# Side-chain swaps in an antibody Fv against a Ner DNA-binding protein

The target was a Ner winged helix-turn-helix DNA-binding domain-containing protein from Alphaproteobacteria.

Target sequence: MQIRTEDIPKEPAVRRAWVIYQLKIRGVTLAAIGRDEGVSANAVANALLNPSSYLEEAIARRLDLTARQLFAERFNRAGERINQTKPRNRISPAPAHNVHFAGVR

Starting Fv, numbered sequentially along its heavy (H:) and light (L:) chains: VH: QVQLVQSGAEVKETGESLNISCKVSGNSFTNYVMSWVRQMPGNGLEWMGRINTRNSYTNYRPSFQGHVTISADKSTSTAYLQWRSLKASDTAMYYCARTEVTLIRSFNFFRETYIWGQGTMVTVSS VL: EIVMTQSPLTLPVTPGAPASISCRSSQSLLLFDGFTFLDWYLQKPGQSPQLLIYLASNRASGVPDRFSGSGSGTDFTLKISRVEAEDVGVYYCMQDLDGLDFGQGTRLEIK

A model of the two together, with the target as the first chain:
């Protein structure tokens, strides 16, 4: 289903509920997005209310949108981000899963 | 009114293949998700996996990965659960289920309903 | 996978008496600021499961007000204020935060 930009709620709390709804009808969980990005489901949910360029793009991609389309108030007219964002976490660390077990998705 | 209508009961032998179906009757919704749930005799419910019926992307509970195949045909609004080779332990009731979701903007939450098919009994004799 | 643990597994109840069923999840079902992805289902004898409670505390359409759900995080309770004969069946809690996982079921019986 193609989302039109005018259909996206502007109020952050309403938009969060709307995003979760759009993900549920697509069979996508915040936990699944978190696993793809190496963070918890709650970290993904937090990006719906607080700026996070990395997680915003991950969420928007699942809706066939860009972060700028979904979180328009976080960008200026030139398309430049106007908020400080959290640093990106690395995805492929660890045990052995990251050198000899790790790094597989 | 949306209904999920499943194919009829099956009696099979170990090693045989099987394909059971779940057809959506009624309106087409924007919700694309269909799940399969197993209930072994005398036991509880166990989610097997789900499919997005628009893009055929599937998620399986790991214990079912490789043993069953979940698929869908959008043109007939039908989801399928398939076995290449049945085991006696596959004897169970199989349900399809679909989540219907409504956004309630004024309260910043959503309402959901889970619609279930009538079940398909599969009996596998050794 | 989230382990869902119900108690009791069998619940004999005198008609008209209250009943209470507990469910515990191996991890929190509370999403950050308000959604708790816990549902309750009833499967009556010979029937498909039917939704009773969604998001921990909301009654589904047509569910009598004698049914109520409570809890947050990892501990949840389904209560029936006055058990009726039609309430016989198996009650399941289910998480919908990450995949789907059901509790073992609680068989409610009239004694």
């Amino acid at each position: 289903m193609q989302i039109r930009t005018e259909d996206i709620p502007k109020e952050p709390a309403v938009r969060r509920a709307w995003v979760i709804y759009q993900l549920k009808i697509r069979g996508v969980t915040l936990a699944a997005i978190g696993r793809d990005e190496g963070v918890s489901a709650n970290a993904v949910a937090n990006a719906l209310l607080n700026p996070s360029s990395y997680l915003e793009e991950a969420i928007a991609r699942r809706l066939d949108l860009t972060a700028r389309q979904l979180f328009a108030e976080r960008f200026n007219r030139a398309g430049e981000r106007i908020n400080q964002t959290k640093p990106r976490n690395r995805i492929s660390p660890a045990p052995a899963h990251n050198v000899h077990f790790a790094g597989v998705r | 009114q949306v209904q999920l209508v499943q194919s009829g009961a099956e009696v099979k032998e170990t090693g045989e293949s099987l394909n059971i179906s779940c057809k959506v009757s009624g309106n087409s919704f924007t919700n694309y998700v269909m799940s399969w749930v197993r209930q072994m005799p005398g036991n509880g419910l166990e989610w097997m996996g789900r499919i997005n019926t628009r893009n055929s992307y599937t998620n399986y509970r790991p214990s079912f990965q490789g043993h069953v195949t979940i698929s869908a045909d959008k043109s007939t609004s039908t989801a399928y659960l398939q076995w290449r080779s049945l085991k006696a332990s596959d004897t169970a009731m199989y349900y399809c289920a679909r989540t219907e979701v409504t956004l309630i903007r004024s309260f910043n939450f959503f309402r959901e309903t889970y619609i279930w098919g009538q079940g398909t009994m599969v009996t596998v004799s050794s | 996978e989230i382990v869902m643990t119900q108690s009791p597994l069998t619940l004999p109840v005198t008609p008209g008496a209250p009943a209470s069923i507990s469910c515990r999840s191996s991890q929190s079902l509370l999403l950050f600021d308000g959604f708790t992805f816990l549902d309750w289902y009833l499967q009556k004898p010979g029937q498909s499961p039917q939704l009773l409670i969604y998001l921990a505390s909301n009654r589904a359409s047509g569910v009598p007000d004698r049914f109520s759900g409570s809890g947050s995080g990892t501990d949840f309770t389904l209560k029936i204020s006055r058990v009726e004969a039609e309430d016989v069946g198996v009650y399941y809690c289910m998480q919908d935060l990450d995949g789907l996982d059901f509790g073992q079921g609680t068989r409610l019986e009239i004694k």

All structures and outcomes described here were predicted by computation, and none was measured.

## 1. L:Asp98 and L:Gly99

The first variant swapped L:aspartate 98 to glutamate and L:glycine 99 to glutamine. The aspartate had rested on target Ala31 and formed a salt bridge with Arg35, while the glycine grazed Thr29. Predicted binding was reduced relative to the starting design, which remained the incumbent. No reliable pose emerged. Since the charge was conserved, the loop may have been sensitive to added length or lost flexibility.

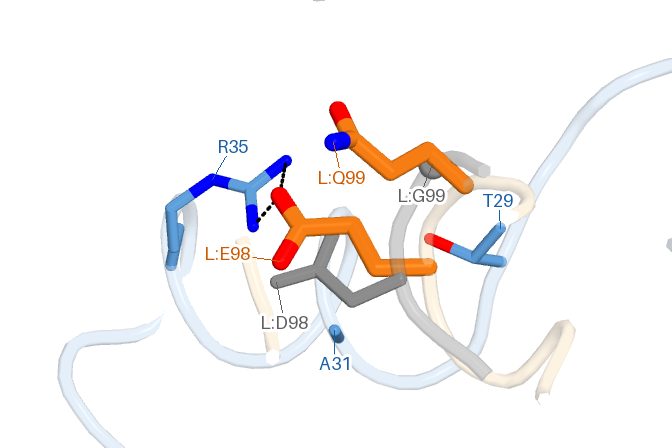
L:aspartate 98 to glutamate and L:glycine 99 to glutamine, with old side chains gray, new ones orange, and target Thr29, Ala31 and Arg35 blue. Dashes in these pictures mark polar contacts in a single prediction; the text goes by what most predictions agree on, which may be fewer bonds.

## 2. H:Thr30 and L:Leu97

Next came H:threonine 30 to arginine and L:leucine 97 to isoleucine. The threonine had only brushed target Tyr21 and Ile25, and the leucine Thr29 and Ala31. This variant ranked far lower. It could not be placed with confidence, and such faint original contacts did not explain the loss.

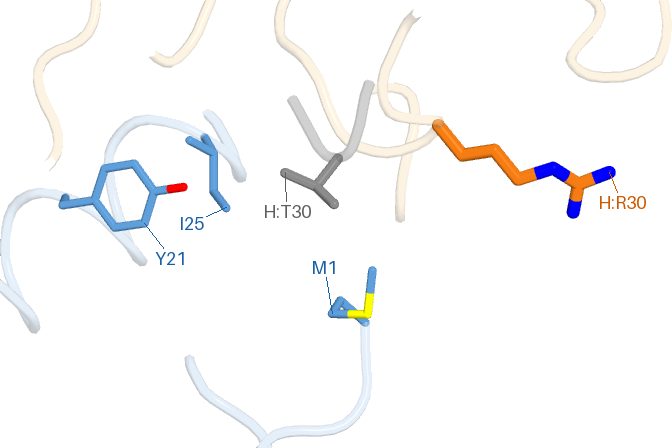
H:threonine 30 to arginine, overlaid on the incumbent's pose near target Met1, Tyr21 and Ile25.

## 3. H:Val33 and L:Asp96

Swapping H:valine 33 to isoleucine and L:aspartate 96 to glutamate lengthened one side chain that lay against target Arg26 and another that paired with Lys24. The predicted effect was negative. The binding geometry was uncertain, so crowding at either site was only a possible explanation.

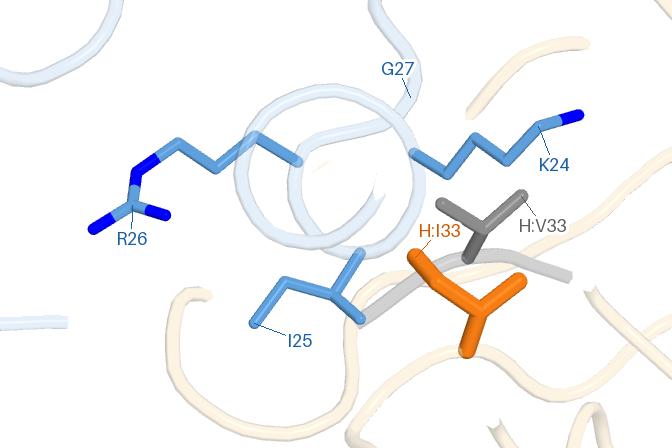
H:valine 33 to isoleucine beside target Lys24, Ile25, Arg26 and Gly27.

## 4. L:Leu31 and L:Phe32

This variant changed L:leucine 31 to tyrosine and L:phenylalanine 32 to tyrosine. The leucine had sat against target Leu30 and Ala45; the phenylalanine touched Asn46 and Leu49, its backbone hydrogen-bonding to Asn42. Predicted binding was much weaker, with no trustworthy pose. A large, polar-tipped ring perhaps fitted the leucine's nonpolar site poorly, although the swaps were not separated.

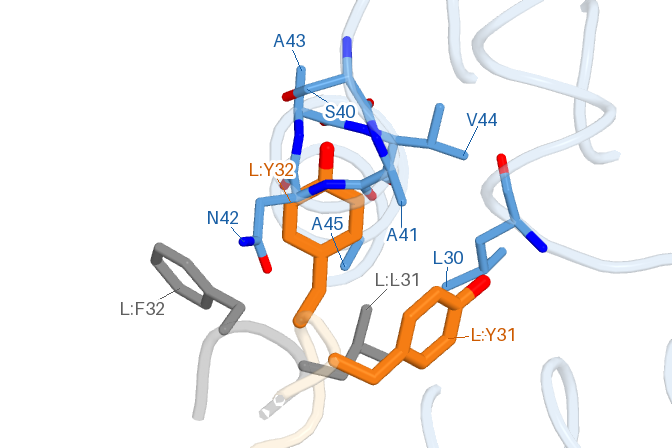
L:leucine 31 to tyrosine and L:phenylalanine 32 to tyrosine, overlaid on the incumbent's pose near target Leu30, Asn42 and Ala45.

## 5. H:Tyr32, L:Asp96 and L:Leu97

Three swaps came together: H:tyrosine 32 to glutamate, L:aspartate 96 to serine and L:leucine 97 to tyrosine. The old tyrosine had hydrogen-bonded to the target backbone at Met1 and Ile25, the aspartate paired with Lys24, and the leucine skimmed Thr29 and Ala31.

Predicted binding was improved, and this became the incumbent. H:Glu32 kept only the backbone-to-backbone bond with target Ile25, L:Ser96 gave up the salt bridge, and L:Tyr97 reached target Ala41. The new packing may have outweighed the lost polar contacts, but no single swap could be credited.

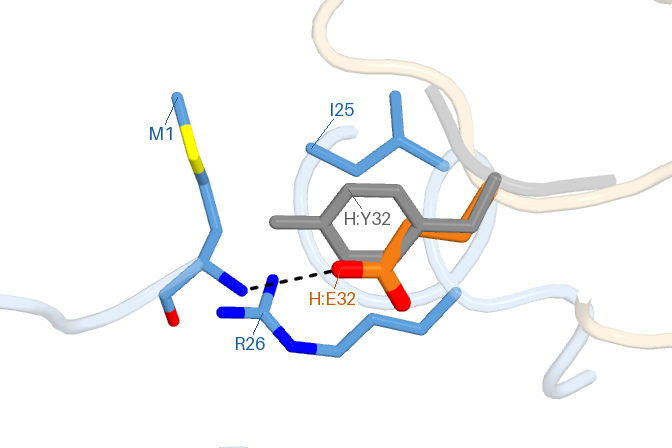
H:tyrosine 32 to glutamate beside target Met1, Ile25 and Arg26.

## 6. H:Arg105 and L:Leu31

Here the swaps were H:arginine 105 to tyrosine and L:leucine 31 to phenylalanine. The arginine had bonded to the backbone of target Asp7 and leaned on Val14, while the leucine nestled among Leu30, Ala41 and Ala45. The pair was predicted to destabilize the complex severely. No dependable pose was found, but a second loss involving a ring at L:31 suggested limited room there.

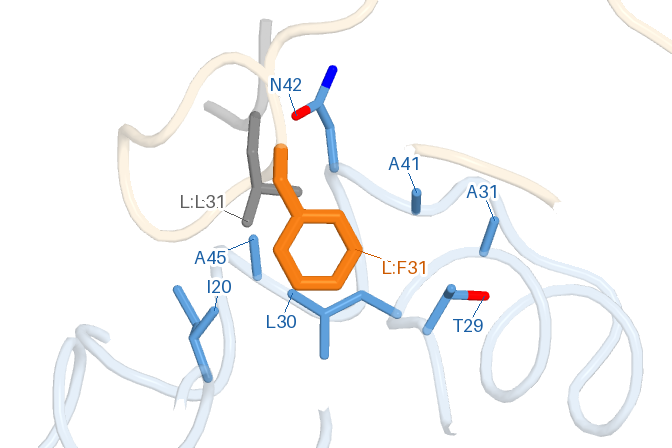
L:leucine 31 to phenylalanine, overlaid on the incumbent's pose near target Leu30, Ala41 and Ala45.

## 7. H:Arg105 and H:Glu112

Changing H:arginine 105 to leucine and H:glutamate 112 to tyrosine replaced the residue touching target Asp7 and Val14 and the one salt-bridged to Lys24. The variant ranked lower. Neither newcomer held a consistent contact, and H:Asn108 and H:Phe110 came off target Ala13 and Lys24, respectively. L:Ser96 gained a hydrogen bond to that lysine, apparently too little compensation.

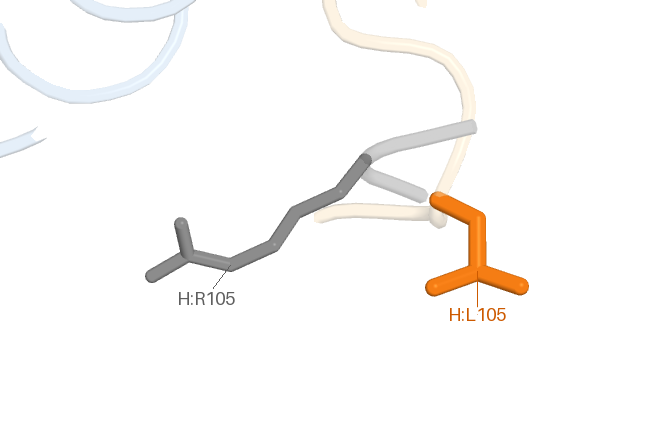
H:arginine 105 to leucine, with the incumbent overlaid on the new pose and no target residue close enough to draw.

## 8. H:Val33 and H:Leu103

The swap of H:valine 33 to isoleucine returned, now with H:leucine 103 to glutamate. The valine had contacted target Arg26, and the leucine covered Ala17, Trp18 and Tyr21. Predicted binding was sharply reduced, and the pose was unresolved. Burying a carboxylate on that hydrophobic patch would probably be costly, though the isoleucine may also have contributed.

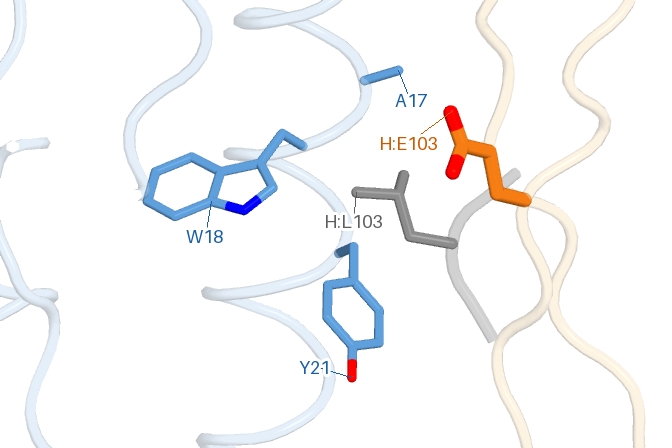
H:leucine 103 to glutamate beside target Ala17, Trp18 and Tyr21.

## 9. H:Asn31 and H:Phe109

This variant took H:asparagine 31 to serine and H:phenylalanine 109 to serine. The old residues had made only glancing contact with target Ile25 and Ala17, respectively. Predicted binding was stronger, and both swaps were carried forward. H:Ser31 settled against target Ile25 and H:Arg54 reached Met1, while H:Ser109 stayed marginal. Smaller side chains may have let the loops seat more closely.

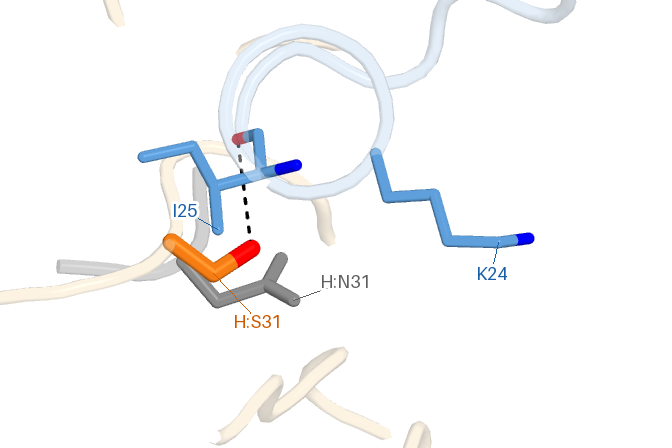
H:asparagine 31 to serine beside target Lys24 and Ile25.

## 10. H:Arg111 and L:Phe32

H:arginine 111 to isoleucine was paired with L:phenylalanine 32 to tyrosine. The arginine had no persistent target partner; the phenylalanine lay against target Asn42 and bonded to it through its backbone. The predicted effect was positive, giving a new incumbent. L:Tyr32 kept those contacts and added target Asn46, while H:Arg54 left Met1. Either swap could have helped, and tolerance of this tyrosine pointed toward L:31 as the trouble in variant 4.

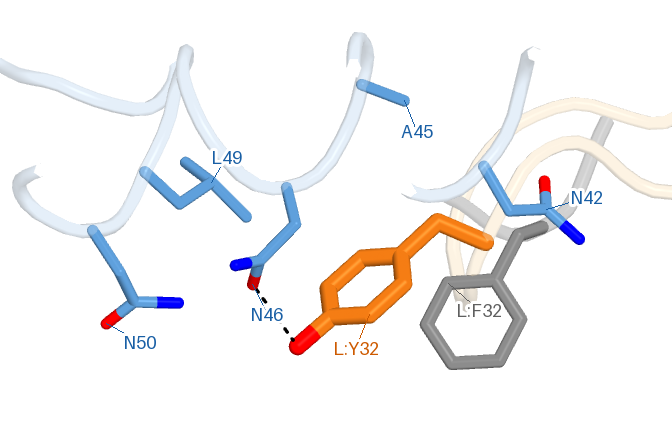
L:phenylalanine 32 to tyrosine beside target Asn42, Asn46 and Leu49.

## 11. H:Asn52 and L:Leu30

The next swaps were H:asparagine 52 to tyrosine and L:leucine 30 to lysine. The asparagine had hydrogen-bonded to the backbone of target Arg26, and the leucine grazed Asn42. Predicted binding was far weaker. H:Tyr52 traded the bond for packing, H:Glu32 lost its backbone bond to target Ile25, and L:Lys30 remained peripheral. The bulky ring probably disturbed the hydrogen bonding along this stretch of target backbone.

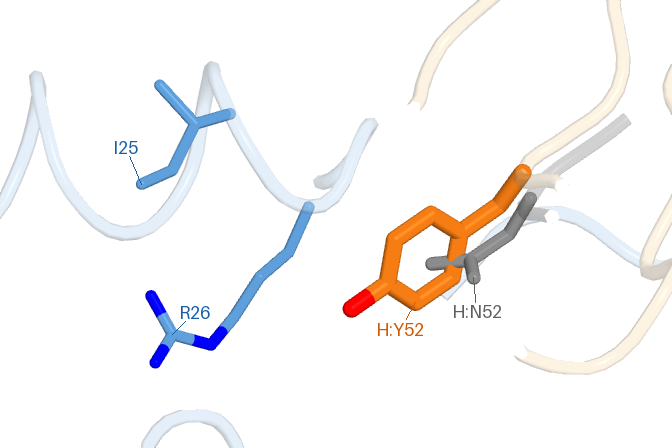
H:asparagine 52 to tyrosine beside target Ile25 and Arg26.

## 12. H:Glu32 and L:Gly34

This variant combined H:glutamate 32 to aspartate with L:glycine 34 to glutamate. The glutamate had touched target Met1 and bonded to the Ile25 backbone, while the glycine scarcely reached Arg16. Predicted binding was essentially unchanged, so the incumbent stayed. H:Asp32 kept the bond but lost target Met1, L:Glu34 formed a salt bridge with Arg16, and H:Ser31 bonded to the Ile25 backbone. Gains and losses may have cancelled.

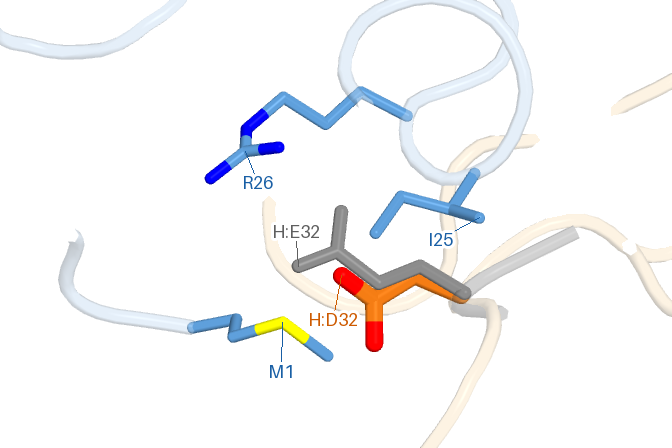
H:glutamate 32 to aspartate beside target Met1, Ile25 and Arg26.

## 13. H:Val33 and H:Phe110

Swapping H:valine 33 to threonine and H:phenylalanine 110 to leucine altered one contact with target Arg26 and another with Ile20 and Lys24. Together they were predicted to destabilize the complex. H:Thr33 only skimmed the surface, and H:Leu110 touched target Ile20 and Tyr21. H:Ser31 and H:Val101 also slipped off target Ile25 and Lys24, respectively, making looser packing the likely cause.

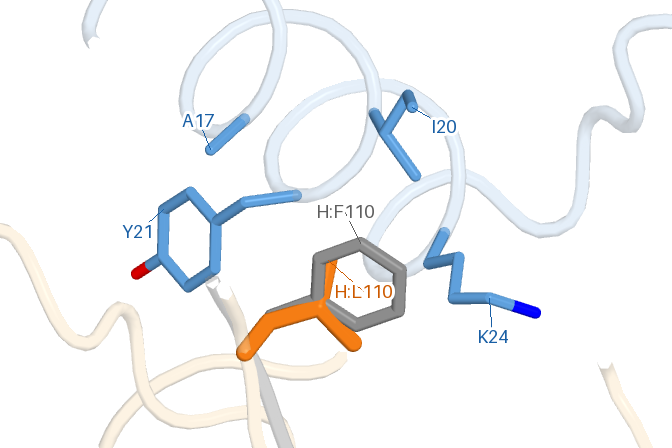
H:phenylalanine 110 to leucine beside target Ala17, Ile20, Tyr21 and Lys24.

## 14. L:Phe37 and L:Gly99

L:phenylalanine 37 to aspartate came with L:glycine 99 to phenylalanine. The original ring had rested on target Lys24, and the glycine brushed Thr29. The predicted effect was strongly negative. L:Asp37 made a salt bridge with the lysine, but the Fv shifted. Although L:Tyr32 gained target Ala45, L:Leu31 lost Leu30 and Ala45, and L:Phe35 lost Ile20. The ion pair seemingly could not replace that hydrophobic packing.

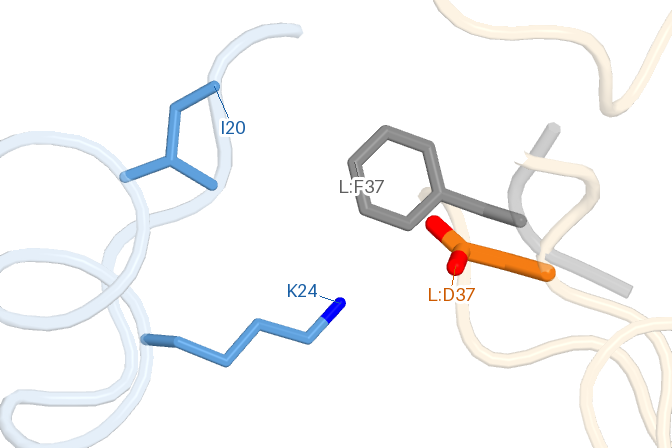
L:phenylalanine 37 to aspartate beside target Ile20 and Lys24.

## 15. H:Asn108 and H:Thr113

Here H:asparagine 108 to serine accompanied H:threonine 113 to aspartate. The asparagine had lain against target Ala13 and Val14, whereas the threonine had no lasting contact. The variant ranked higher and became the incumbent. The pose moved, with H:Ser108 keeping both contacts, H:Arg105 regaining target Val14, and H:Asp113 still unengaged. The smaller serine perhaps allowed a better fit against this helix, though an indirect effect of the aspartate remained possible.

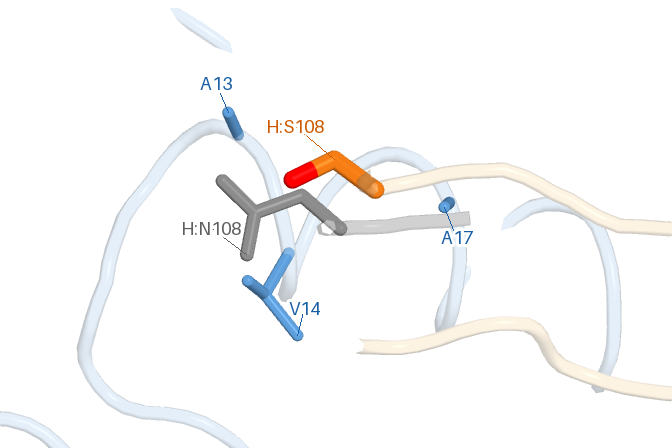
H:asparagine 108 to serine beside target Ala13, Val14 and Ala17.

## 16. H:Ser31 and H:Phe110

This variant swapped H:serine 31 to glutamate and H:phenylalanine 110 to methionine. The serine had contacted target Ile25, and the ring spanned Ala17, Ile20 and Lys24. Predicted binding was greatly reduced. In a shifted pose, H:Met110 kept those partners and added Tyr21, but H:Glu31 disengaged and H:Glu32 lost both target Met1 and its backbone bond to Ile25. Displacement of that loop was the likelier explanation.

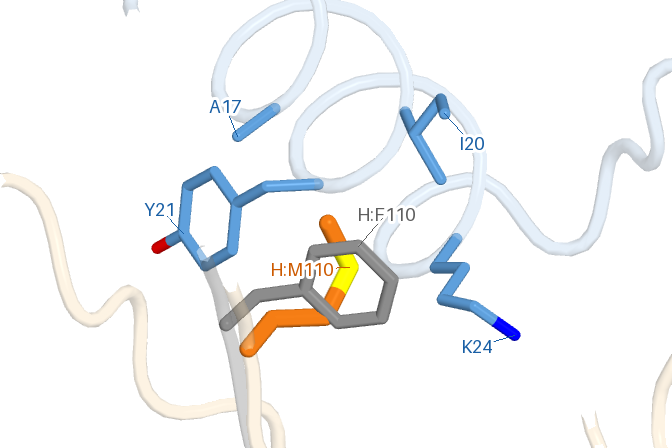
H:phenylalanine 110 to methionine beside target Ala17, Ile20, Tyr21 and Lys24.

## 17. H:Ser31 and H:Ser108

H:serine 31 to asparagine and H:serine 108 to asparagine restored two starting residues. The first serine had touched target Ile25, the second Ala13 and Val14. The variant ranked much lower and had no convincing pose. This suggested that, in this background, at least one of the positions favored the smaller side chain.

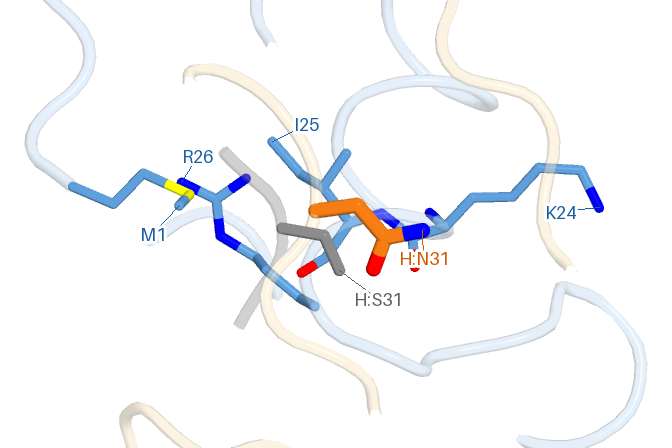
H:serine 31 to asparagine, overlaid on the incumbent's pose near target Met1, Lys24, Ile25 and Arg26.

## The resulting design

Variant 15 was the best overall, also carrying the swaps from variants 5, 9 and 10. It ranked far higher than the start, and its interface was predicted with confidence.

Final sequence: VH: QVQLVQSGAEVKETGESLNISCKVSGNSFTSEVMSWVRQMPGNGLEWMGRINTRNSYTNYRPSFQGHVTISADKSTSTAYLQWRSLKASDTAMYYCARTEVTLIRSFSSFIEDYIWGQGTMVTVSS VL: EIVMTQSPLTLPVTPGAPASISCRSSQSLLLYDGFTFLDWYLQKPGQSPQLLIYLASNRASGVPDRFSGSGSGTDFTLKISRVEAEDVGVYYCMQSYDGLDFGQGTRLEIK

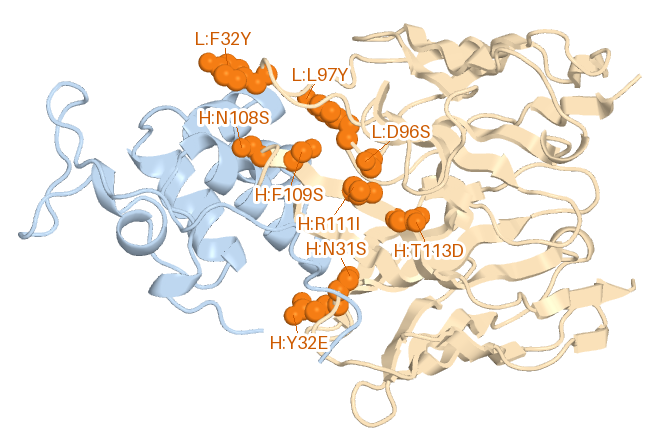
The final complex, with the target pale blue, the binder pale orange and side chains that differ from the start as orange spheres.

## What the predictions favored

The predictions favored hydrophobic cover over the target helix from Ala17 to Ile25, supplied by H:Val101, H:Leu103, H:Phe110, L:Phe35 and L:Phe37. Small serines suited the flanking positions H:31 and H:108. The target backbone from Ile25 to Gly27 took hydrogen bonds from H:Asn52, H:Arg50 and the backbone of H:Glu32, with H:Val33 packed alongside.

Around target Ala41 to Asn46, the preferred arrangement was a leucine at L:31 with tyrosines at L:32 and L:97. Acidic L:Asp33, H:Glu112 and L:Asp98 met target Arg16, Lys24 and Arg35, respectively.

Because swaps always came in combination, individual penalties remained inferences. The predictions disfavored variants with rings at L:31 or H:52, acids at H:31, H:103 or L:37, or replacements of H:Val33, H:Arg105 or H:Phe110. Neither variant that added a salt bridge ranked higher, so the predictions favored preserving close packing and backbone hydrogen bonds over adding charge pairs.